# Reading a Nanobody Interface on Ribosomal Protein uL29

## The target and its site

The target is the large ribosomal subunit protein uL29 from the Terrabacteria group, a small, mostly helical protein of the bacterial ribosome.

Target sequence: MEALLQLDHDGLAEELESAHRELFNLRFQASTSQLTDISELKKARRQIARIKTLIRTRELEEEGNVGISIEE

The site lies mainly on two helical stretches. The first runs from Glu14 to Thr32 and offers nonpolar side chains (Leu16, Phe24, Phe28) alongside charged or polar ones (Glu17, His20, Arg21). The second contributes Lys52, Ile55 and Arg56, and Gln34 sits in the loop between them.

The binder is a nanobody, numbered sequentially along the chain shown, and three loops (CDR1, CDR2, CDR3) supply most of its contacts.

Starting binder sequence: QVQLQESGGGSVQAGGSLTLSCAASGYTSNILMMGWFRQAPGKENEGVAAIDVKRGSTTYADSVKGRFTISRDNAKDTVYLRMNSLKPEDTAIYYCASNALVPGTYDEEEYWGQGTQVTVSS

Folding the sequences together gives this model.
Amino acid sequence: MEALLQLDHDGLAEELESAHRELFNLRFQASTSQLTDISELKKARRQIARIKTLIRTRELEEEGNVGISIEE
Amino acid sequence: QVQLQESGGGSVQAGGSLTLSCAASGYTSNILMMGWFRQAPGKENEGVAAIDVKRGSTTYADSVKGRFTISRDNAKDTVYLRMNSLKPEDTAIYYCASNALVPGTYDEEEYWGQGTQVTVSS
């Protein structure tokens, strides 16, 4: 979490892509019985949620400084 | 929106080879991973092979390592599954799957093809 707070928007976007790739790989391993630690799925989902929240929070703060976005 | 279309399925005798193709269309620049899953009658869907579209890294189920190869055509939005040394237990419907970011959002969606039948007889 604290490392994520230091990333700018582009860094968070890259981290989000990486987290989605990791979740896909974990789901693949689970379907082949190759995943021995099922908690990794939960951790990966939590990471994605944290990154999305940070991105959305920063976008709302930026929109509040310039204007209000209804679609977000 | 991503659409996936499989082709290349068919019937072959044990020990034979087939190559499956999966063509992606639509907003394909946002695809992250592509892969193959299979489902035999009365069994659970299982992963076969996957590839990271940008990085090129691959993952295989233990049951197909050394026999199957997943690859991507650099000039096309197409992935291939080359299947060698086929066994009767490889008989299944093979589905292409991918995930992609929705353009302009932070949301991810998964896409599936309609499937292609592979039948391996003794």

Every structure here is a computed model, and every change in binding is a model's estimate from that structure, not a measurement. Each candidate is compared with the parent sequence, meaning the best design so far.

## CDR1, CDR2 and the Phe24–Phe28 face

The first candidate combines Leu32 to Asp, Met33 to Val and Asp107 to Glu. In the parent sequence, Leu32 (CDR1) packs against the target's Glu17, His20 and Arg21, Met33 (CDR1) against Arg21 and Phe24, and Asp107 (CDR3) forms a salt bridge with Lys52. The set is predicted to underperform the parent by a wide margin, so the parent stays. The model gives no reliable placement for the new side chains. One plausible cost is the acid at 32, which brings negative charge towards the target's Glu17, but the swaps are not separated.

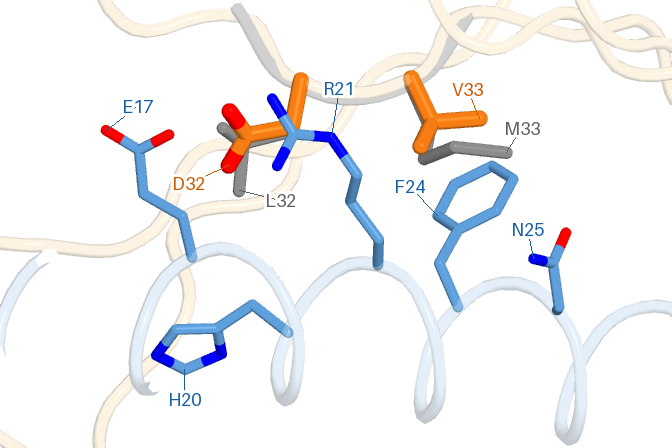
Leu32 to Asp and Met33 to Val near the target's Glu17, His20, Arg21 and Phe24, with the old side chains in gray, the new in orange and the target in blue. The close-ups each come from a single predicted structure, whose polar contacts are dashed; the text counts only contacts that most of the models share.

Next come Thr59 to Tyr and Glu108 to Asn. Thr59 (CDR2) rests on the target's Phe28, and Glu108 (CDR3) lies against His20. The predicted effect on binding is unfavorable, and the parent sequence is kept. Again the new contacts cannot be read with confidence. Tyr is much larger than Thr and may not fit beside Phe28, though the model does not show this directly.

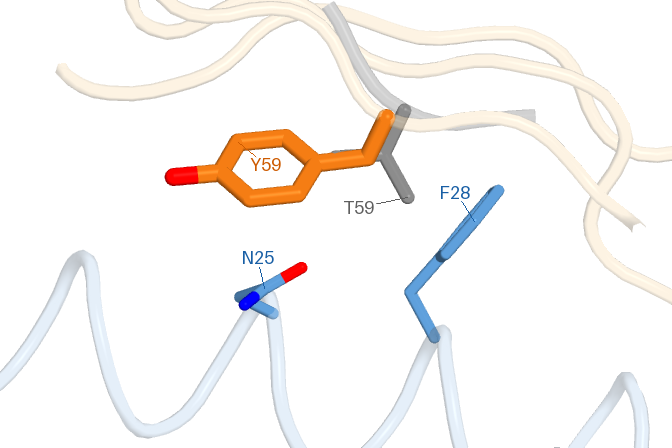
Thr59 to Tyr beside the target's Asn25 and Phe28.

## The CDR3 tip and the Glu17–Arg21 edge

This candidate carries Tyr106 to Leu and Glu110 to Thr, both in CDR3. Tyr106 packs against the target's Leu16, Lys52, Ile55 and Glu59 and hydrogen-bonds to Glu59, while Glu110 forms a salt bridge with Arg27. With both swaps, the complex is predicted to be more stable, and this becomes the new parent sequence. Leu106 keeps Leu16, Lys52 and Ile55 and trades Glu59 for Arg56; Thr110 only comes near Arg27. A compact nonpolar side chain probably suits the surface around Leu16 and Ile55, although the pair was tested together.

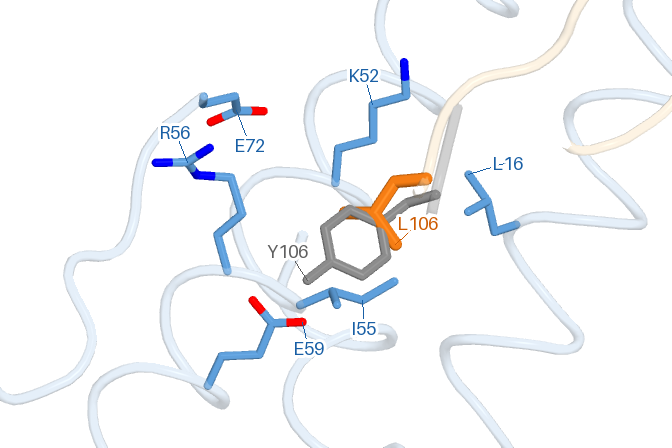
Tyr106 to Leu among the target's Leu16, Lys52, Ile55, Arg56 and Glu59.

Two larger aromatics follow: Leu32 to Tyr and Leu101 to Phe. Leu32 packs against the target's Glu17, His20 and Arg21, and Leu101 (CDR3) against Glu17 and His20. Relative to the parent sequence, the pair is predicted to lower affinity for the target, and it is dropped. Tyr32 loses Glu17, while Phe101 holds both of its contacts. Nearby, Met33 leaves Arg21, Phe37 leaves Phe24, and Asn99 loses its hydrogen bond to the backbone of His20; Ala50 gains Phe24. The added bulk may be disturbing its neighbors.

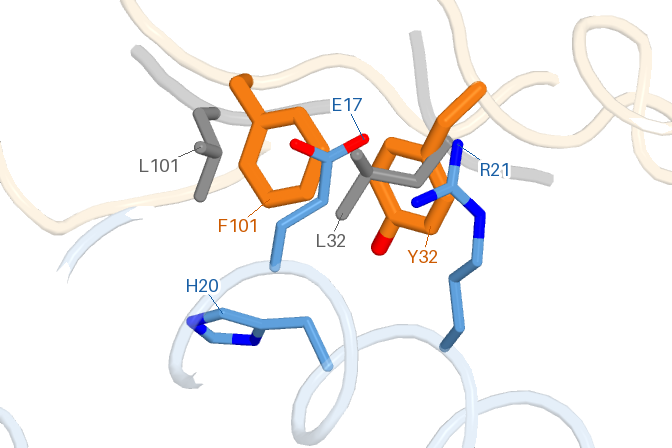
Leu32 to Tyr and Leu101 to Phe at the target's Glu17, His20 and Arg21.

## CDR2 and CDR3 across the first helix

Now Asp52 to Glu and Lys54 to Arg, both in CDR2, join Leu101 to Phe. Asp52 forms a salt bridge with the target's Arg21, Lys54 sits near that same arginine without firm contact, and Leu101 packs against Glu17 and His20. The likely effect is weaker binding, by the model's estimate, and the parent sequence stands. Arg54 gains salt bridges with Glu14 and Glu17, and Phe101 adds Leu16, but Glu52 packs on Arg21 without pairing with it, and Leu32 also leaves Arg21. The lost charge pairing may outweigh the gains.

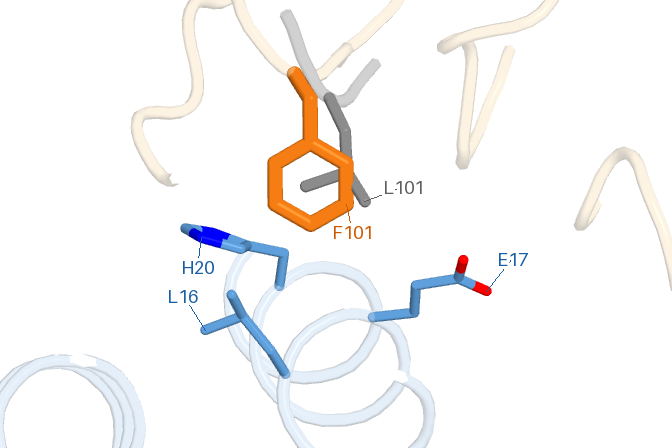
Leu101 to Phe beside the target's Leu16, Glu17 and His20.

Asp52 to Glu returns, this time with Ala50 to Ile (CDR2) and Asn99 to Leu (CDR3). Ala50 touches the target's Phe28, Asp52 pairs with Arg21, and Asn99 packs on Phe24 and hydrogen-bonds to the backbone of His20. This set is predicted to outperform the parent sequence and replaces it. Ile50 now reaches Phe24, Asn25 and Phe28, Glu52 keeps the salt bridge, and Leu99 packs on His20 and Phe24. Elsewhere, Lys54 pairs with Glu17 and the backbone of Leu106 hydrogen-bonds to His20, while Leu32 leaves His20 and Glu108 loses a salt bridge with Arg27. More nonpolar surface against the phenylalanines is a reasonable explanation, shared among the swaps.

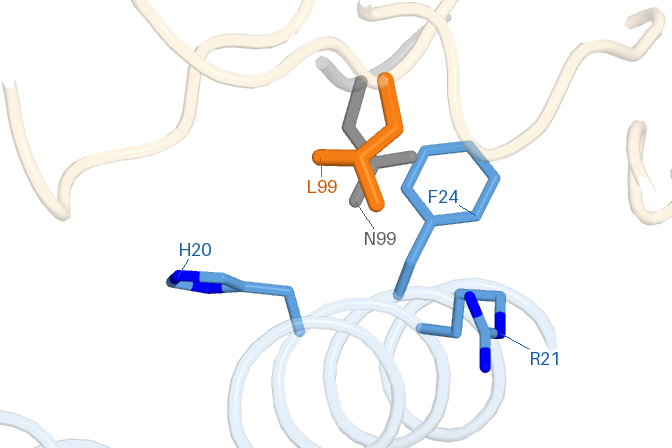
Asn99 to Leu against the target's His20, Arg21 and Phe24.

The next candidate has Ser57 to Tyr (CDR2) and Glu108 to Ala (CDR3). Ser57 has no steady contact with the target; Glu108 packs on His20 and hydrogen-bonds to it. The model calls the combined effect on binding favorable, and both swaps are carried forward. Yet Tyr57 also finds no steady contact, and Ala108 keeps only the packing on His20. The contacts do not explain the gain.

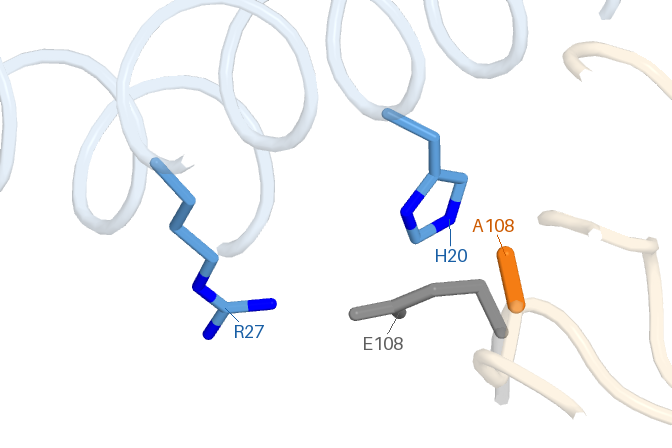
Glu108 to Ala near the target's His20 and Arg27.

## CDR3 around Glu17, His20 and Lys52

Here the swaps are Leu101 to Thr and Ala108 to Arg. Leu101 packs on the target's Glu17, and Ala108 on His20. The complex is predicted to be much less stable, and the parent sequence is retained. Thr101 loses steady contact, Arg108 still packs on His20, and the backbone hydrogen bond from Leu106 to His20 disappears. Arg108 may also bring unwelcome positive charge towards the target's Arg27.

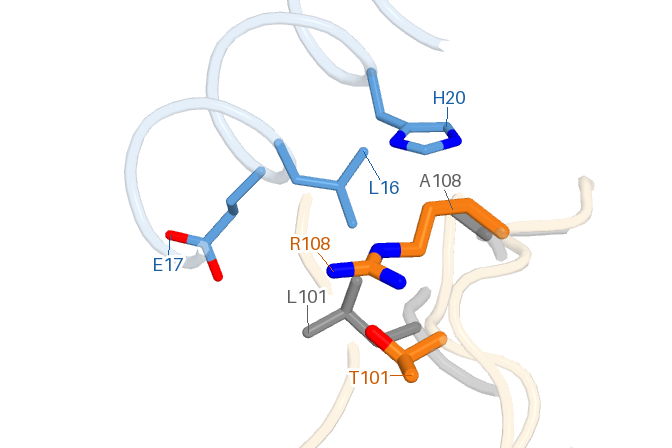
Leu101 to Thr and Ala108 to Arg near the target's Leu16, Glu17 and His20.

Charge changes again with Leu101 to Glu and Asp107 to Val. Leu101 packs on the target's Glu17, and Asp107 forms a salt bridge with Lys52. Against the parent sequence, affinity is predicted to fall, so neither swap is kept. Glu101 now faces the like charge of Glu17, and Val107 merely comes near His20 and Lys52. Repulsion at one position and a lost salt bridge at the other would both be expected to cost binding.

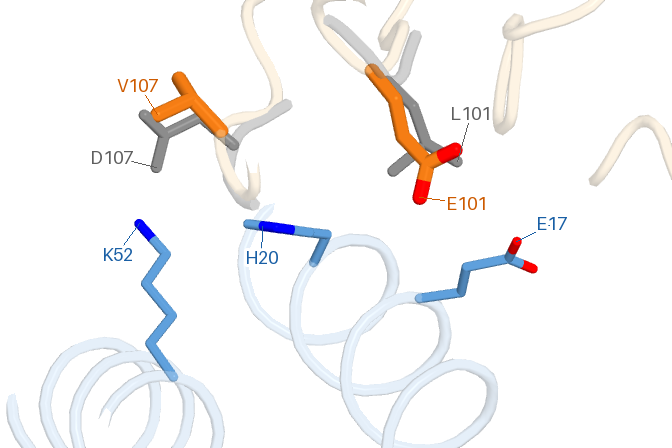
Leu101 to Glu and Asp107 to Val near the target's Glu17, His20 and Lys52.

Leu106 to Asp is paired with Ala108 to Asp. Leu106 packs on the target's Leu16, Lys52, Ile55 and Arg56, with a backbone hydrogen bond to His20; Ala108 packs on His20. Binding is predicted to become much weaker, and the parent sequence remains. Asp106 keeps the backbone bond but loses Ile55 and Arg56, whereas Asp108 adds a hydrogen bond to His20. The likelier cost is a charged side chain where a nonpolar one had packed.

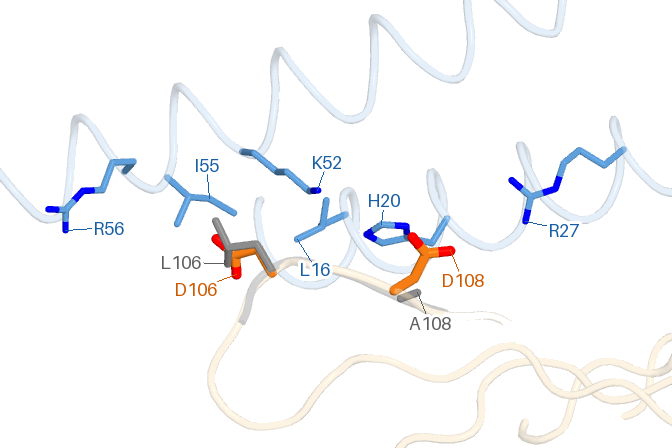
Leu106 to Asp and Ala108 to Asp near the target's Leu16, His20, Lys52, Ile55 and Arg56.

Two prolines arrive with a shorter aliphatic: Leu32 to Pro, Leu101 to Pro and Leu106 to Val. Leu32 packs on the target's Glu17 and Arg21, Leu101 on Glu17, and Leu106 on the patch just described. The model expects this set to underperform the parent sequence, which is kept. Pro32 holds its contacts, Pro101 has none that are steady, and Val106 touches only Ala13 and Ile55, without the backbone bond to His20. Asp107 gains a hydrogen bond to His20, and Leu99 gains Arg21, but Phe37 leaves Phe24 and Asp62 leaves Gln34. Val's smaller size may explain part of the lost packing.

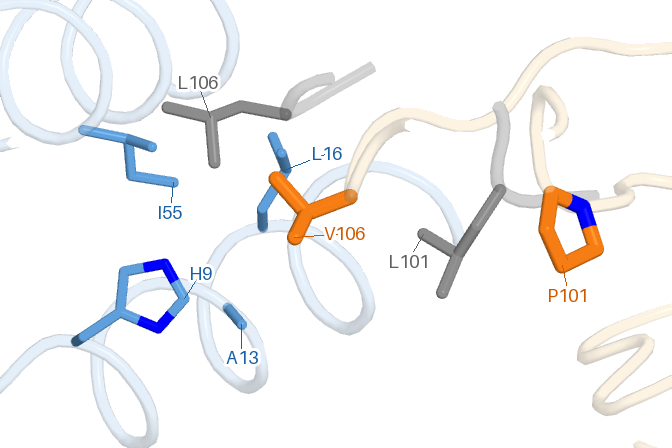
Leu106 to Val and Leu101 to Pro near the target's Ala13, Leu16 and Ile55, with the old binder laid onto the new pose.

## CDR1, position 52 and the His20 contact

Gentler changes come next: Leu32 to Val and Ala108 to Ser. Leu32 packs on the target's Glu17 and Arg21, and Ala108 on His20. The predicted effect on binding is neutral, and the parent sequence is left unchanged. Val32 preserves both contacts, Ser108 adds a hydrogen bond to His20, and Leu101 gains His20. Val is still nonpolar, which may be why it is tolerated.

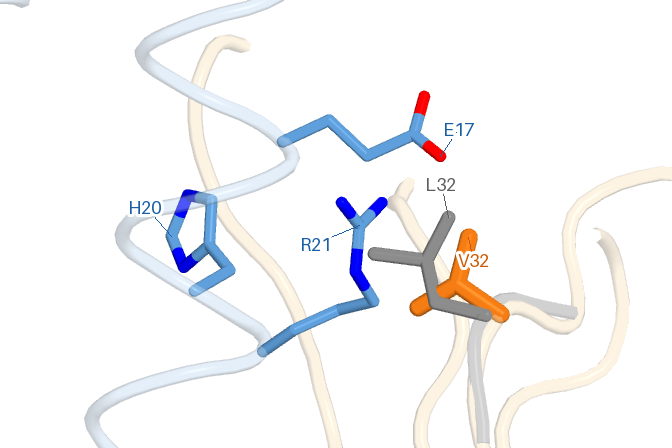
Leu32 to Val at the target's Glu17, His20 and Arg21.

Glu52 to Phe comes with Leu101 to Val. Glu52 packs on the target's Arg21 and forms a salt bridge with it; Leu101 packs on Glu17. The complex is predicted to be less stable, and both swaps are set aside. Phe52 still packs on Arg21 but cannot pair with its charge, and Val101 loses steady contact. The missing salt bridge is a likely contributor.

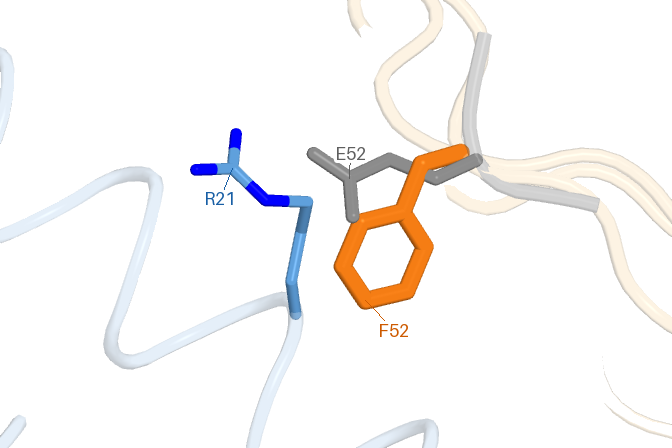
Glu52 to Phe against the target's Arg21.

Position 52 changes again, with Glu52 to Gly, Leu106 to Met and Ala108 to Val. The old residues are the Arg21 partner, the side chain packed on Leu16, Lys52, Ile55 and Arg56, and the small residue on His20. Measured against the parent sequence, predicted affinity drops sharply, and the parent is kept. Gly52 only approaches Glu17, Met106 retains just Lys52 (packing plus a backbone hydrogen bond), and Val108 swaps His20 for a backbone hydrogen bond to Arg27. Asp62 also loses its backbone bond to Gln34. Gly has no side chain to pair with Arg21, which probably accounts for some of the loss.

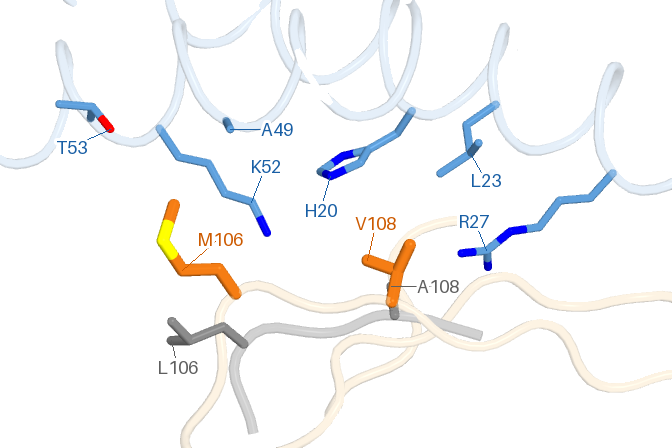
Leu106 to Met and Ala108 to Val near the target's His20, Arg27 and Lys52, with the old binder laid onto the new pose.

## CDR1 and CDR2 beside Arg21, Phe24 and Phe28

This candidate has Leu32 to Trp and Leu99 to Ile. Leu32 packs on the target's Glu17 and Arg21, and Leu99 on His20 and Phe24. Binding is predicted to be much weaker, so the parent sequence holds. Trp32 actually adds His20, and Ile99 keeps its contacts; only Leu101 lets go of Glu17. The contacts do not account for so large a drop, though Trp's bulk may strain the fit.

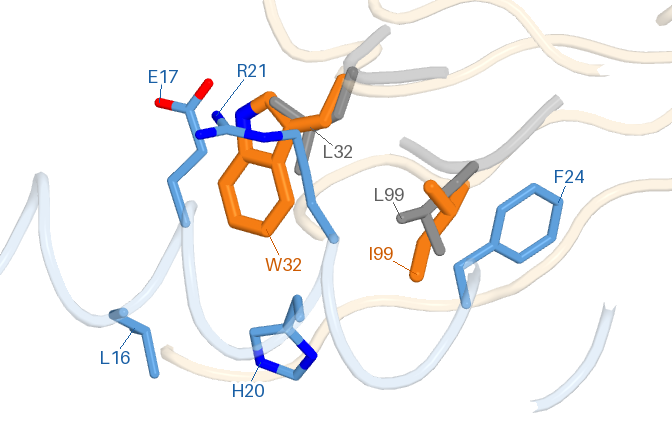
Leu32 to Trp and Leu99 to Ile near the target's Glu17, His20, Arg21 and Phe24.

Met33 to Phe and Ile50 to Trp enlarge two neighboring positions. Met33 packs on the target's Arg21 and Phe24, and Ile50 on Phe24, Asn25 and Phe28. The pair is predicted to fall far short of the parent sequence and is not adopted. Phe33 keeps its contacts, Trp50 loses Asn25, and Leu99 leaves His20. Too much aromatic bulk is a plausible cause, but the two swaps cannot be told apart.

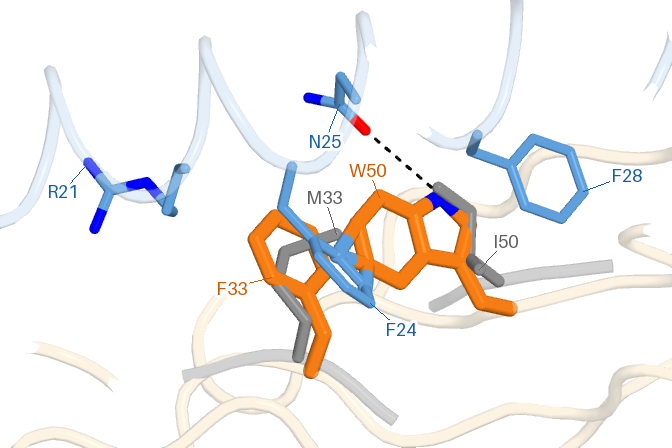
Met33 to Phe and Ile50 to Trp near the target's Arg21, Phe24, Asn25 and Phe28.

## The best design and what this target wants

The best design is the parent sequence in place since Ser57 to Tyr and Glu108 to Ala were adopted. It differs from the starting binder by those swaps plus Ala50 to Ile, Asp52 to Glu, Asn99 to Leu, Tyr106 to Leu and Glu110 to Thr, and its predicted binding is far better.

Best design sequence: QVQLQESGGGSVQAGGSLTLSCAASGYTSNILMMGWFRQAPGKENEGVAIIEVKRGYTTYADSVKGRFTISRDNAKDTVYLRMNSLKPEDTAIYYCASLALVPGTLDAETYWGQGTQVTVSS

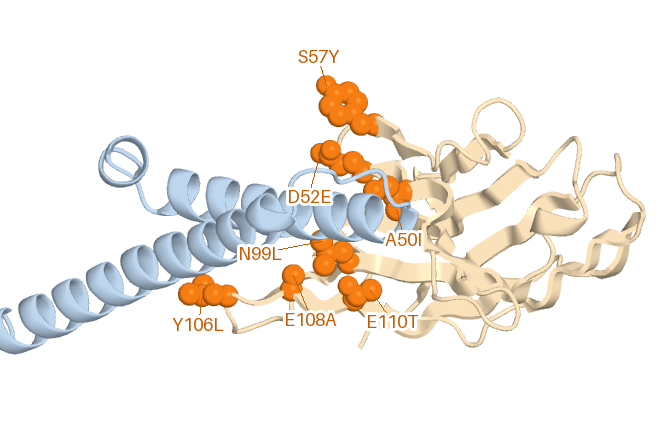
The whole complex, with the target in pale blue, the binder in pale orange and the side chains that differ from the start as orange spheres.

The predictions favor a nonpolar center with matched charges around it. Binder position 106 appears to want Leu against the target's Leu16 and Ile55; Asp, Val and Met there all appear in losing sets. Positions 50 and 99 do well with Ile and Leu near Phe24, while Trp at 50 is best avoided. Position 32 accepts Leu or Val, but Asp, Tyr, Pro and Trp all come with losses. Leu also looks safest at 101, where every replacement tried sits in a losing set.

For charge, position 52 favors an acid that pairs with Arg21, and Asp107 is worth keeping opposite Lys52. Position 108 seems to suit a small residue, Ala or Ser, on His20. Because nearly all of these swaps were tested in company, each lesson is a strong hint, not a proven rule, and the benefit of Tyr57 remains unexplained.